# Editing a nanobody against a Campylobacter WGR domain

The target is a WGR domain-containing protein from an unclassified Campylobacter, possibly just one domain of it: MQTTIFRATDKGNTRYYQMSMEQTLFNTFLVERKYGNVNYKSHTGLKIDYFDELEQAQAFYDKMLKNKAKKGYK

The starting binder is a 118-residue nanobody: QVQLVESGGGLVRPGGSLRLSCAASGSTERFAFTGWYRQAPGKQRELVARIYIFGYIEYADSVKGRFTISRDNAKNAVYLQMNSLKPEDTAVYYCNAPPHGESNPMYWGQGTQVTVSS

In silico complex, binder last:
């Protein structure tokens, strides 16, 4: 599962926020958050969070989407 | 390519119910979130309810306990069940969803009129 959302900045640049969720080999779940400026090839930030339960990872994923939507990401 | 189509609006008396539908065509991809907005004449458009990709839901305070947003992933549709309707709920209701790319505007439907009047 992967979702990418975008926000235009005041300087005319566009930032991206890309989230993915996957199951590990140990029956746990991770959510990766990669973000940066679309004009550069490398991300400016990367975060990985691990969860024991699928529902915990899903709740975190939606919470991060909510936080970014409130900041003008779409 | 992707189009959102609202339906289910109409005229209802105070205390009545309506169920709005928002159907997406042209894509089977899930949206990061889908929202219902409303706009009354002379007022700014306001968020009514939003559902996120894994089912987290938020409501405007004015509709909590009366409106319920839901989703049918098989039909690629989002619904707004509107109970205990009041005259102040009268508005054009729109659904929207984010695009799948950086340069596209939000997808918006054309709207459906809801009128609550005695």
């Amino acid at each position: 599962m992967q979702t990418t959302i975008f926000r235009a900045t005041d300087k005319g640049n566009t930032r991206y926020y890309q989230m993915s969720m996957e199951q590990t080999l140990f029956n746990t779940f991770l959510v990766e958050r990669k973000y940066g400026n679309v004009n550069y090839k490398s991300h400016t930030g990367l975060k990985i969070d691990y969860f024991d339960e699928l529902e915990q990872a899903q709740a975190f994923y939606d919470k991060m989407l909510k936080n970014k939507a409130k900041k003008g990401y779409k | 390519q992707v189009q959102l189509v609202e339906s289910g609006g109409g005229l209802v008396r105070p205390g009545g119910s309506l169920r709005l539908s928002c159907a997406a065509s042209g894509s089977t991809e899930r949206f990061a979130f889908t929202g219902w907005y409303r706009q009354a004449p002379g007022k700014q458009r306001e968020l009514v309810a939003r559902i996120y990709i894994f089912g987290y839901i938020e409501y405007a305070d004015s509709v909590k306990g009366r409106f319920t947003i839901s989703r049918d992933n098989a039909k690629n549709a989002v619904y707004l069940q509107m109970n205990s309707l009041k005259p102040e709920d009268t508005a054009v209701y729109y659904c929207n969803a984010p695009p799948h790319g950086e340069s596209n505007p939000m997808y918006w439907g054309q709207g459906t009129q809801v009128t609550v009047s005695s």

The site centres on a helical stretch of the target carrying Gln58, Tyr61, Asp62, Leu65, Lys66, Ala69 and Lys70. Strand residues such as Met1, Phe6 and Met21 extend it, along with Val38 and Lys74 in loops. The nanobody's CDR1 and CDR2 loops meet the helical surface, while CDR3 reaches Phe6, Val38 and Lys74.

All structures and binding outcomes here are computed, and none has been measured. Numbering runs sequentially along each chain, without an antibody scheme. Every edit is in the binder, and each variant is compared with its parent, the best design up to that point.

## Tyrosine 52 to leucine, proline 99 to alanine, glutamate 102 to glutamine

With these edits, the binder is predicted to bind much less tightly, and its placement becomes uncertain. Tyr52 in CDR2 had rested against the target's Asp62, Leu65 and Lys66, a surface leucine may cover less well. In CDR3, Pro99 grazed target Lys74 and Glu102 met Phe6 and Val38. Any of the three could be responsible.

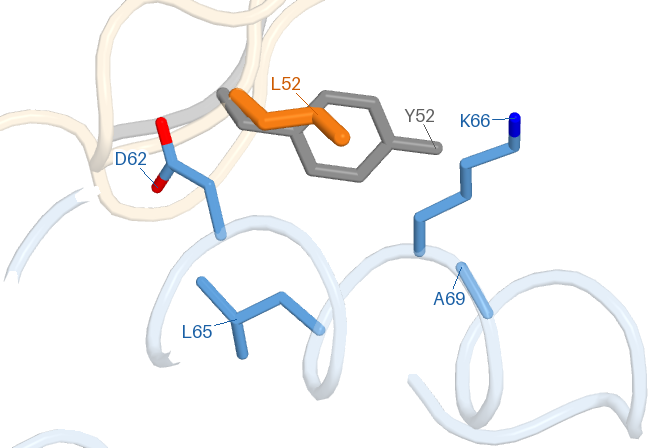
Tyrosine 52 to leucine, overlaid on the parent's pose near Asp62, Leu65 and Lys66, with the old side chain gray, the new one orange and target residues blue. Throughout, dashed lines are the polar contacts of just the one model drawn; the text goes by what most predictions agree on, which may be fewer bonds.

## Phenylalanine 33 to tryptophan, phenylalanine 54 to leucine, methionine 106 to aspartate

In the model, this combination seems to help binding, and it becomes the parent. The larger Trp33 in CDR1 keeps target Ala69 and also reaches Lys74. In CDR3, Asp106 forms a salt bridge with that lysine, which methionine only touched. Leu54 in CDR2 retains phenylalanine's contacts.

Elsewhere, binder Glu58 gains a salt bridge to target Lys66, while Ala32 and Ile53 slip off Leu65 and Ile53 loses its backbone hydrogen bond to Asp62. Better engagement of Lys74 plausibly outweighs those losses, though no edit is isolated.

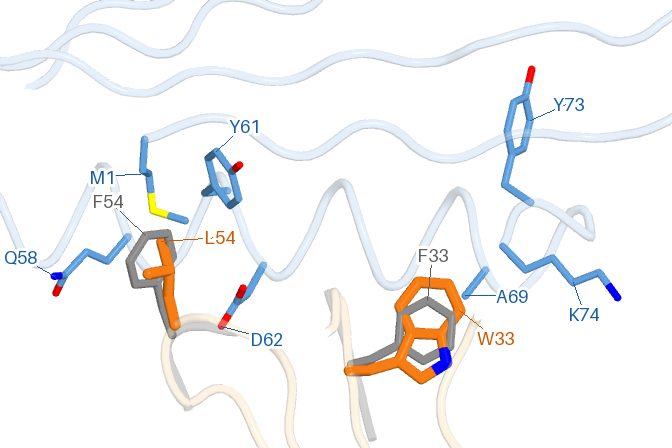
Phenylalanine 54 to leucine and phenylalanine 33 to tryptophan, with target Met1, Tyr61, Asp62, Ala69 and Lys74.

## Proline 98 to glutamine, aspartate 106 to tyrosine

On this prediction, the pair would make binding far weaker, leaving no dependable arrangement. Both CDR3 residues had engaged target Lys74. Tyrosine cannot supply aspartate's negative charge, and replacing proline may loosen the loop.

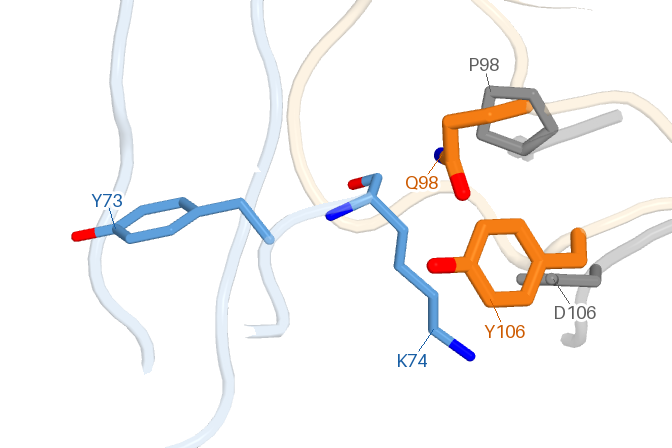
Aspartate 106 to tyrosine and proline 98 to glutamine, overlaid on the parent's pose near target Tyr73 and Lys74.

## Tyrosine 52 to phenylalanine, leucine 54 to phenylalanine

This variant's affinity is estimated to be higher than the parent's, so both CDR2 edits carry forward. Phe52 covers target Asp62, Leu65 and Lys66 without needing tyrosine's hydroxyl. Phe54, the original residue, touches Met1, Met21, Gln58, Tyr61 and Asp62, as leucine did.

Binder Ile53 regains its backbone hydrogen bond to Asp62, but Tyr56 loses a hydrogen bond to Lys66, and Glu58 its salt bridge there. A ring at 54 may fill that largely hydrophobic patch better, although the contacts alone don't explain the gain.

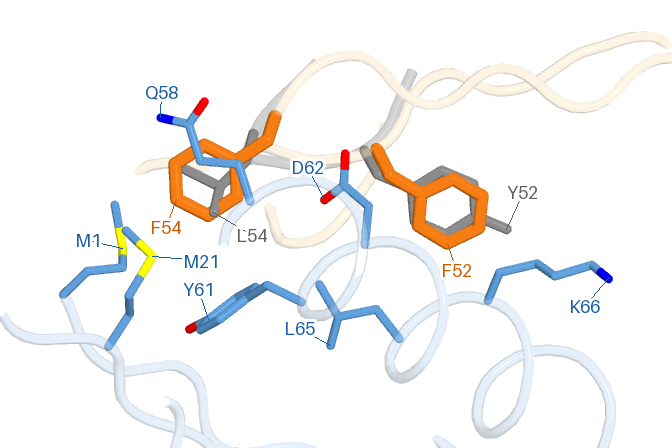
Leucine 54 to phenylalanine and tyrosine 52 to phenylalanine, with target Met1, Met21, Tyr61, Asp62, Leu65 and Lys66.

## Tyrosine 56 to lysine, glutamate 102 to arginine, aspartate 106 to glutamate

Here the modelled binder appears to hold the target much less tightly, with no reliable position. Lysine replaces a CDR2 ring lying against target Asp62 and Lys66, and may repel the latter. Arginine reverses the charge beside Phe6 and Val38, while glutamate lengthens the side chain paired with Lys74.

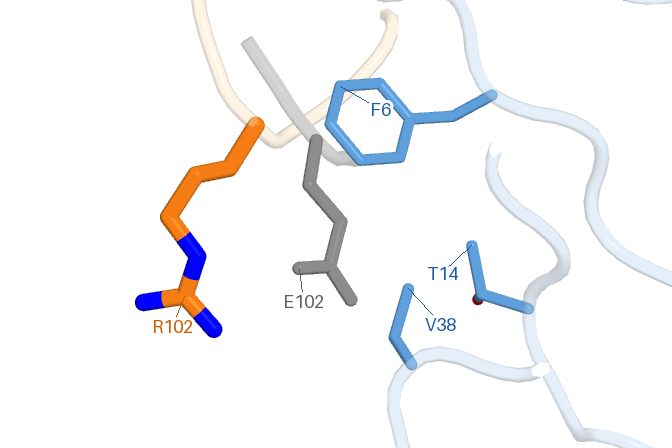
Glutamate 102 to arginine, overlaid on the parent's pose near target Phe6, Thr14 and Val38.

## Tryptophan 33 to leucine, isoleucine 53 to valine, tyrosine 56 to lysine

These edits seem to hurt predicted binding badly, and the complex cannot be modelled with confidence. Trp33 had spanned target Ala69 and Lys74, and Ile53 in CDR2 touched Met1 and Tyr61. Shrinking both probably sacrifices hydrophobic contact, while lysine again removes the ring beside Lys66.

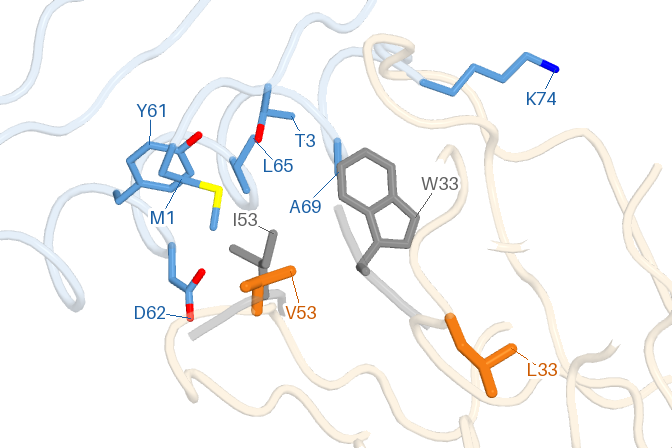
Isoleucine 53 to valine and tryptophan 33 to leucine, overlaid on the parent's pose near target Met1, Tyr61, Ala69 and Lys74.

## Phenylalanine 52 to tyrosine, glycine 55 to tryptophan

By this calculation, the two edits would weaken binding sharply and leave the geometry in doubt. Earlier parents accommodated Tyr52, so suspicion falls on tryptophan. Gly55 hydrogen-bonds to target Asp62 through its backbone, and a bulky side chain may distort this part of CDR2.

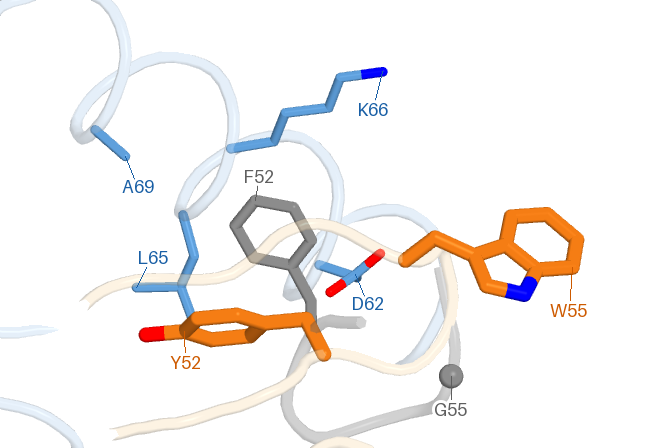
Phenylalanine 52 to tyrosine and glycine 55 to tryptophan, with target Asp62, Leu65, Lys66 and Ala69.

## Isoleucine 53 to tyrosine, glycine 101 to leucine, asparagine 104 to tryptophan

Estimated affinity falls far below the parent's, and no convincing binding mode emerges. All three side chains grow. Tyrosine may crowd target Met1 and Tyr61, where isoleucine fitted. In CDR3, Gly101 only brushed target Phe6, and Asn104 only brushed Lys74, so added bulk there might instead disturb the loop's shape.

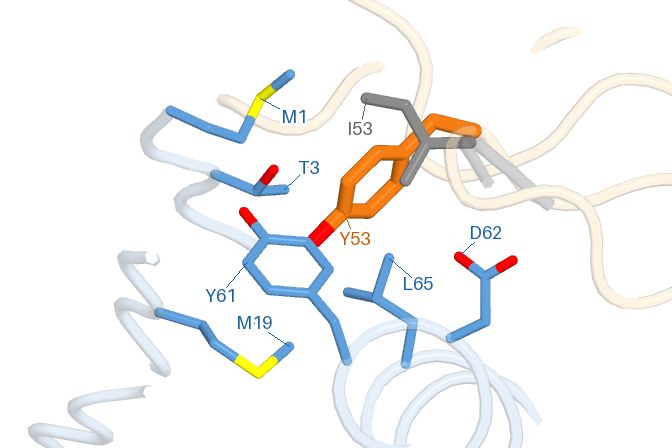
Isoleucine 53 to tyrosine, overlaid on the parent's pose near target Met1, Tyr61, Asp62 and Leu65.

## Phenylalanine 52 to threonine, proline 98 to lysine, proline 99 to arginine

With this trio, the binder is expected to bind much less tightly, and where it would sit is unclear. Threonine gives up the ring against target Leu65 and its neighbours. Both prolines had leaned on target Lys74, so their replacements probably bring like charges together while making CDR3 floppier.

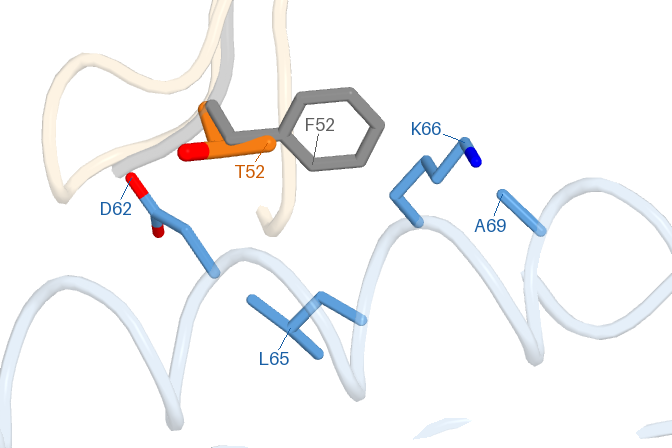
Phenylalanine 52 to threonine, overlaid on the parent's pose near target Asp62, Leu65 and Lys66.

## Tryptophan 33 to leucine, glutamate 102 to arginine

This pairing seems very damaging to modelled binding and yields no trustworthy complex. CDR2 is unedited, which suggests it cannot secure the site alone. Leucine may fall short of target Lys74, and arginine may fit poorly at Phe6 and Val38, but their effects cannot be separated.

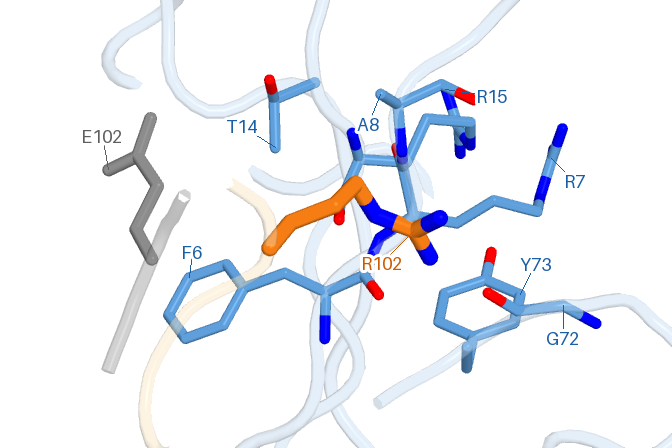
Glutamate 102 to arginine, overlaid on the parent's pose near target Phe6, Thr14, Arg15 and Tyr73.

## Phenylalanine 52 to tyrosine, tyrosine 56 to histidine, glutamate 58 to glutamine

The prediction is that these CDR2 edits would make binding far weaker, with the orientation unresolved. All three positions had contacted target Lys66, and in this parent binder Glu58 also forms a salt bridge with Lys70. Glutamine removes that charge and histidine offers a smaller ring, plausibly loosening the hold on both lysines.

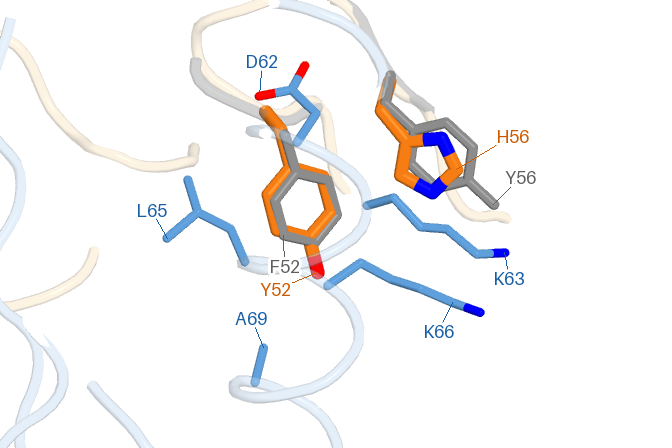
Phenylalanine 52 to tyrosine and tyrosine 56 to histidine, overlaid on the parent's pose near target Asp62, Leu65 and Lys66.

## Phenylalanine 52 to tryptophan, tyrosine 56 to proline

This variant's computed affinity is much lower than the parent's, and its fit to the target is uncertain. Tryptophan may be too large for Phe52's place against the helix. Proline removes Tyr56's ring and lacks a backbone NH, which could break the hydrogen bond to target Asp62.

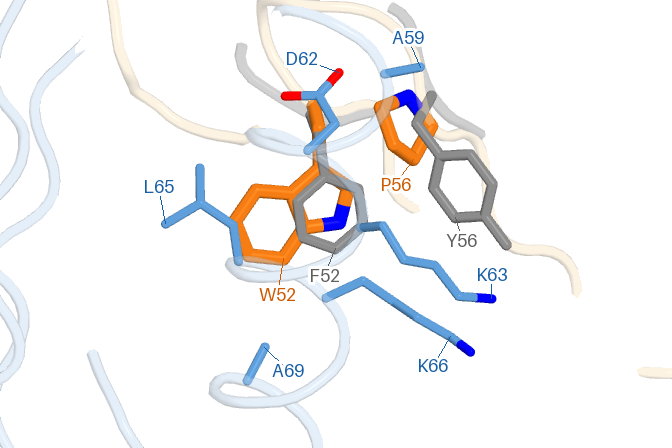
Phenylalanine 52 to tryptophan and tyrosine 56 to proline, overlaid on the parent's pose near target Asp62, Leu65 and Lys66.

## Phenylalanine 52 to tyrosine, isoleucine 53 to valine, glutamate 102 to arginine

So edited, the binder appears in the model to bind far less tightly, without a credible placement. The first two changes are modest, adding a hydroxyl near target Leu65 and trimming a carbon near Met1 and Tyr61. Arg102 is the most drastic, and every variant carrying it fares poorly, though always alongside other edits.

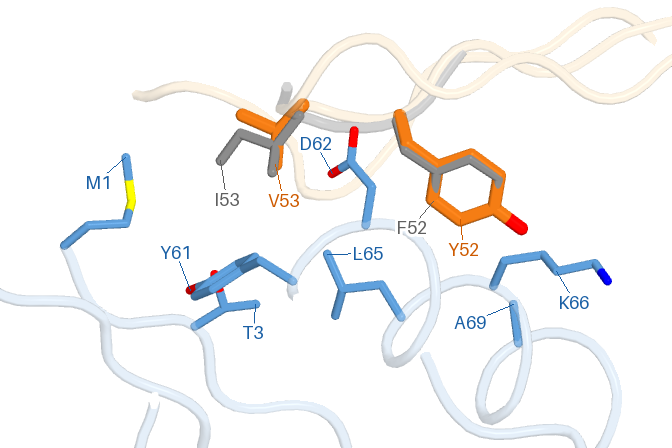
Phenylalanine 52 to tyrosine and isoleucine 53 to valine, overlaid on the parent's pose near target Met1, Tyr61, Asp62 and Leu65.

## Phenylalanine 54 to tyrosine, proline 99 to histidine

Together these seem to hurt predicted binding greatly. Tyr54 keeps phenylalanine's contacts, and binder Tyr56 regains its hydrogen bond to target Lys66. But His99 makes no steady contact where proline met Lys74, Pro98 also leaves Lys74, and Glu102 loses Val38. That points to a disturbed CDR3, although burying a hydroxyl at 54 could also cost something.

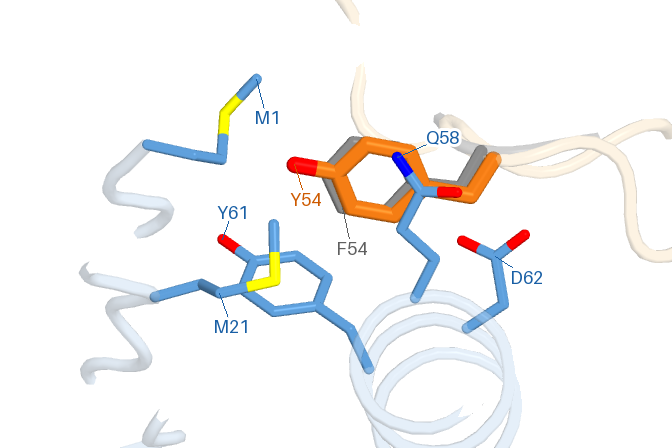
Phenylalanine 54 to tyrosine, with target Met1, Met21, Gln58, Tyr61 and Asp62.

## Isoleucine 53 to valine, proline 98 to valine, aspartate 106 to leucine

On this estimate, binding would be much weaker, and the partners find no reliable fit. Val53 offers less surface to target Met1 and Tyr61. Beside target Lys74, the proline is gone and leucine cannot form a salt bridge, so hydrophobic side chains may be poor substitutes for rigidity and charge.

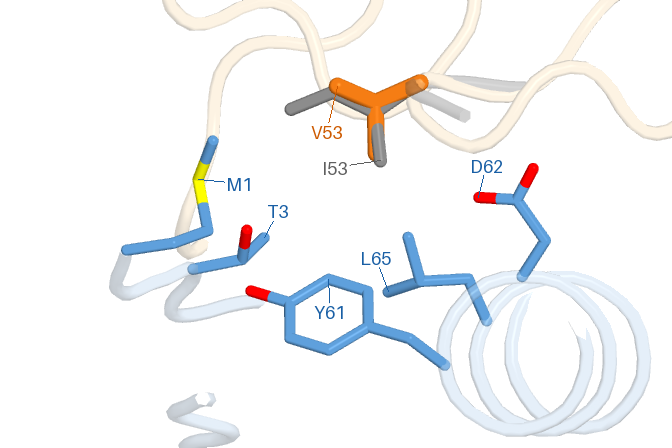
Isoleucine 53 to valine, overlaid on the parent's pose near target Met1, Tyr61 and Asp62.

## Alanine 32 to glutamate, glutamate 58 to glycine

Affinity is predicted to be far below the parent's, with the binder's position in doubt. Ala32 in CDR1 only skimmed target Thr3, Ile5 and Leu65, a mostly hydrophobic spot that may resist a larger, charged residue. Glycine removes the side chain that touched target Lys66 and paired with Lys70.

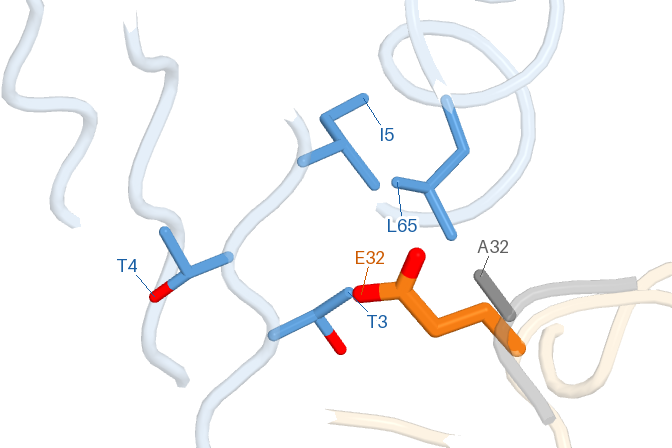
Alanine 32 to glutamate, overlaid on the parent's pose near target Thr3, Ile5 and Leu65.

## What this target wants from a binder

The best design is the fourth variant: QVQLVESGGGLVRPGGSLRLSCAASGSTERFAWTGWYRQAPGKQRELVARIFIFGYIEYADSVKGRFTISRDNAKNAVYLQMNSLKPEDTAVYYCNAPPHGESNPDYWGQGTQVTVSS

It differs from the start by phenylalanine 33 to tryptophan, tyrosine 52 to phenylalanine and methionine 106 to aspartate. It is predicted to bind more tightly, and its interface is confidently modelled.

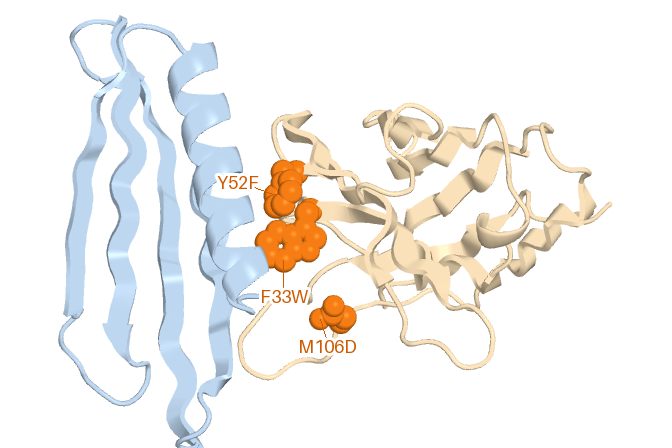
The whole final complex, with the target pale blue, the binder pale orange and side chains that differ from the start as orange spheres.

Every variant combines edits, so preferences at single positions remain inferences. The predictions favor a CDR2 whose backbone, from Ile53 through Tyr56, hydrogen-bonds to target Asp62. Around it they favor Phe52 against Leu65, Ile53 and Phe54 against Met1 and Tyr61, glycine at 55, and Tyr56 along Lys66.

The target's lysines appear to suit negative charge backed by rings: binder Glu58 for Lys70, and Asp106 with Trp33, Pro98 and Pro99 for Lys74. Binder Glu102 extends the interface to Phe6 and Val38.

The predictions argue against adding positive charge at 56, 98, 99 or 102, removing the acids at 58 and 106, replacing the CDR3 prolines, shrinking 33, 52 or 53, or crowding positions 32 and 55.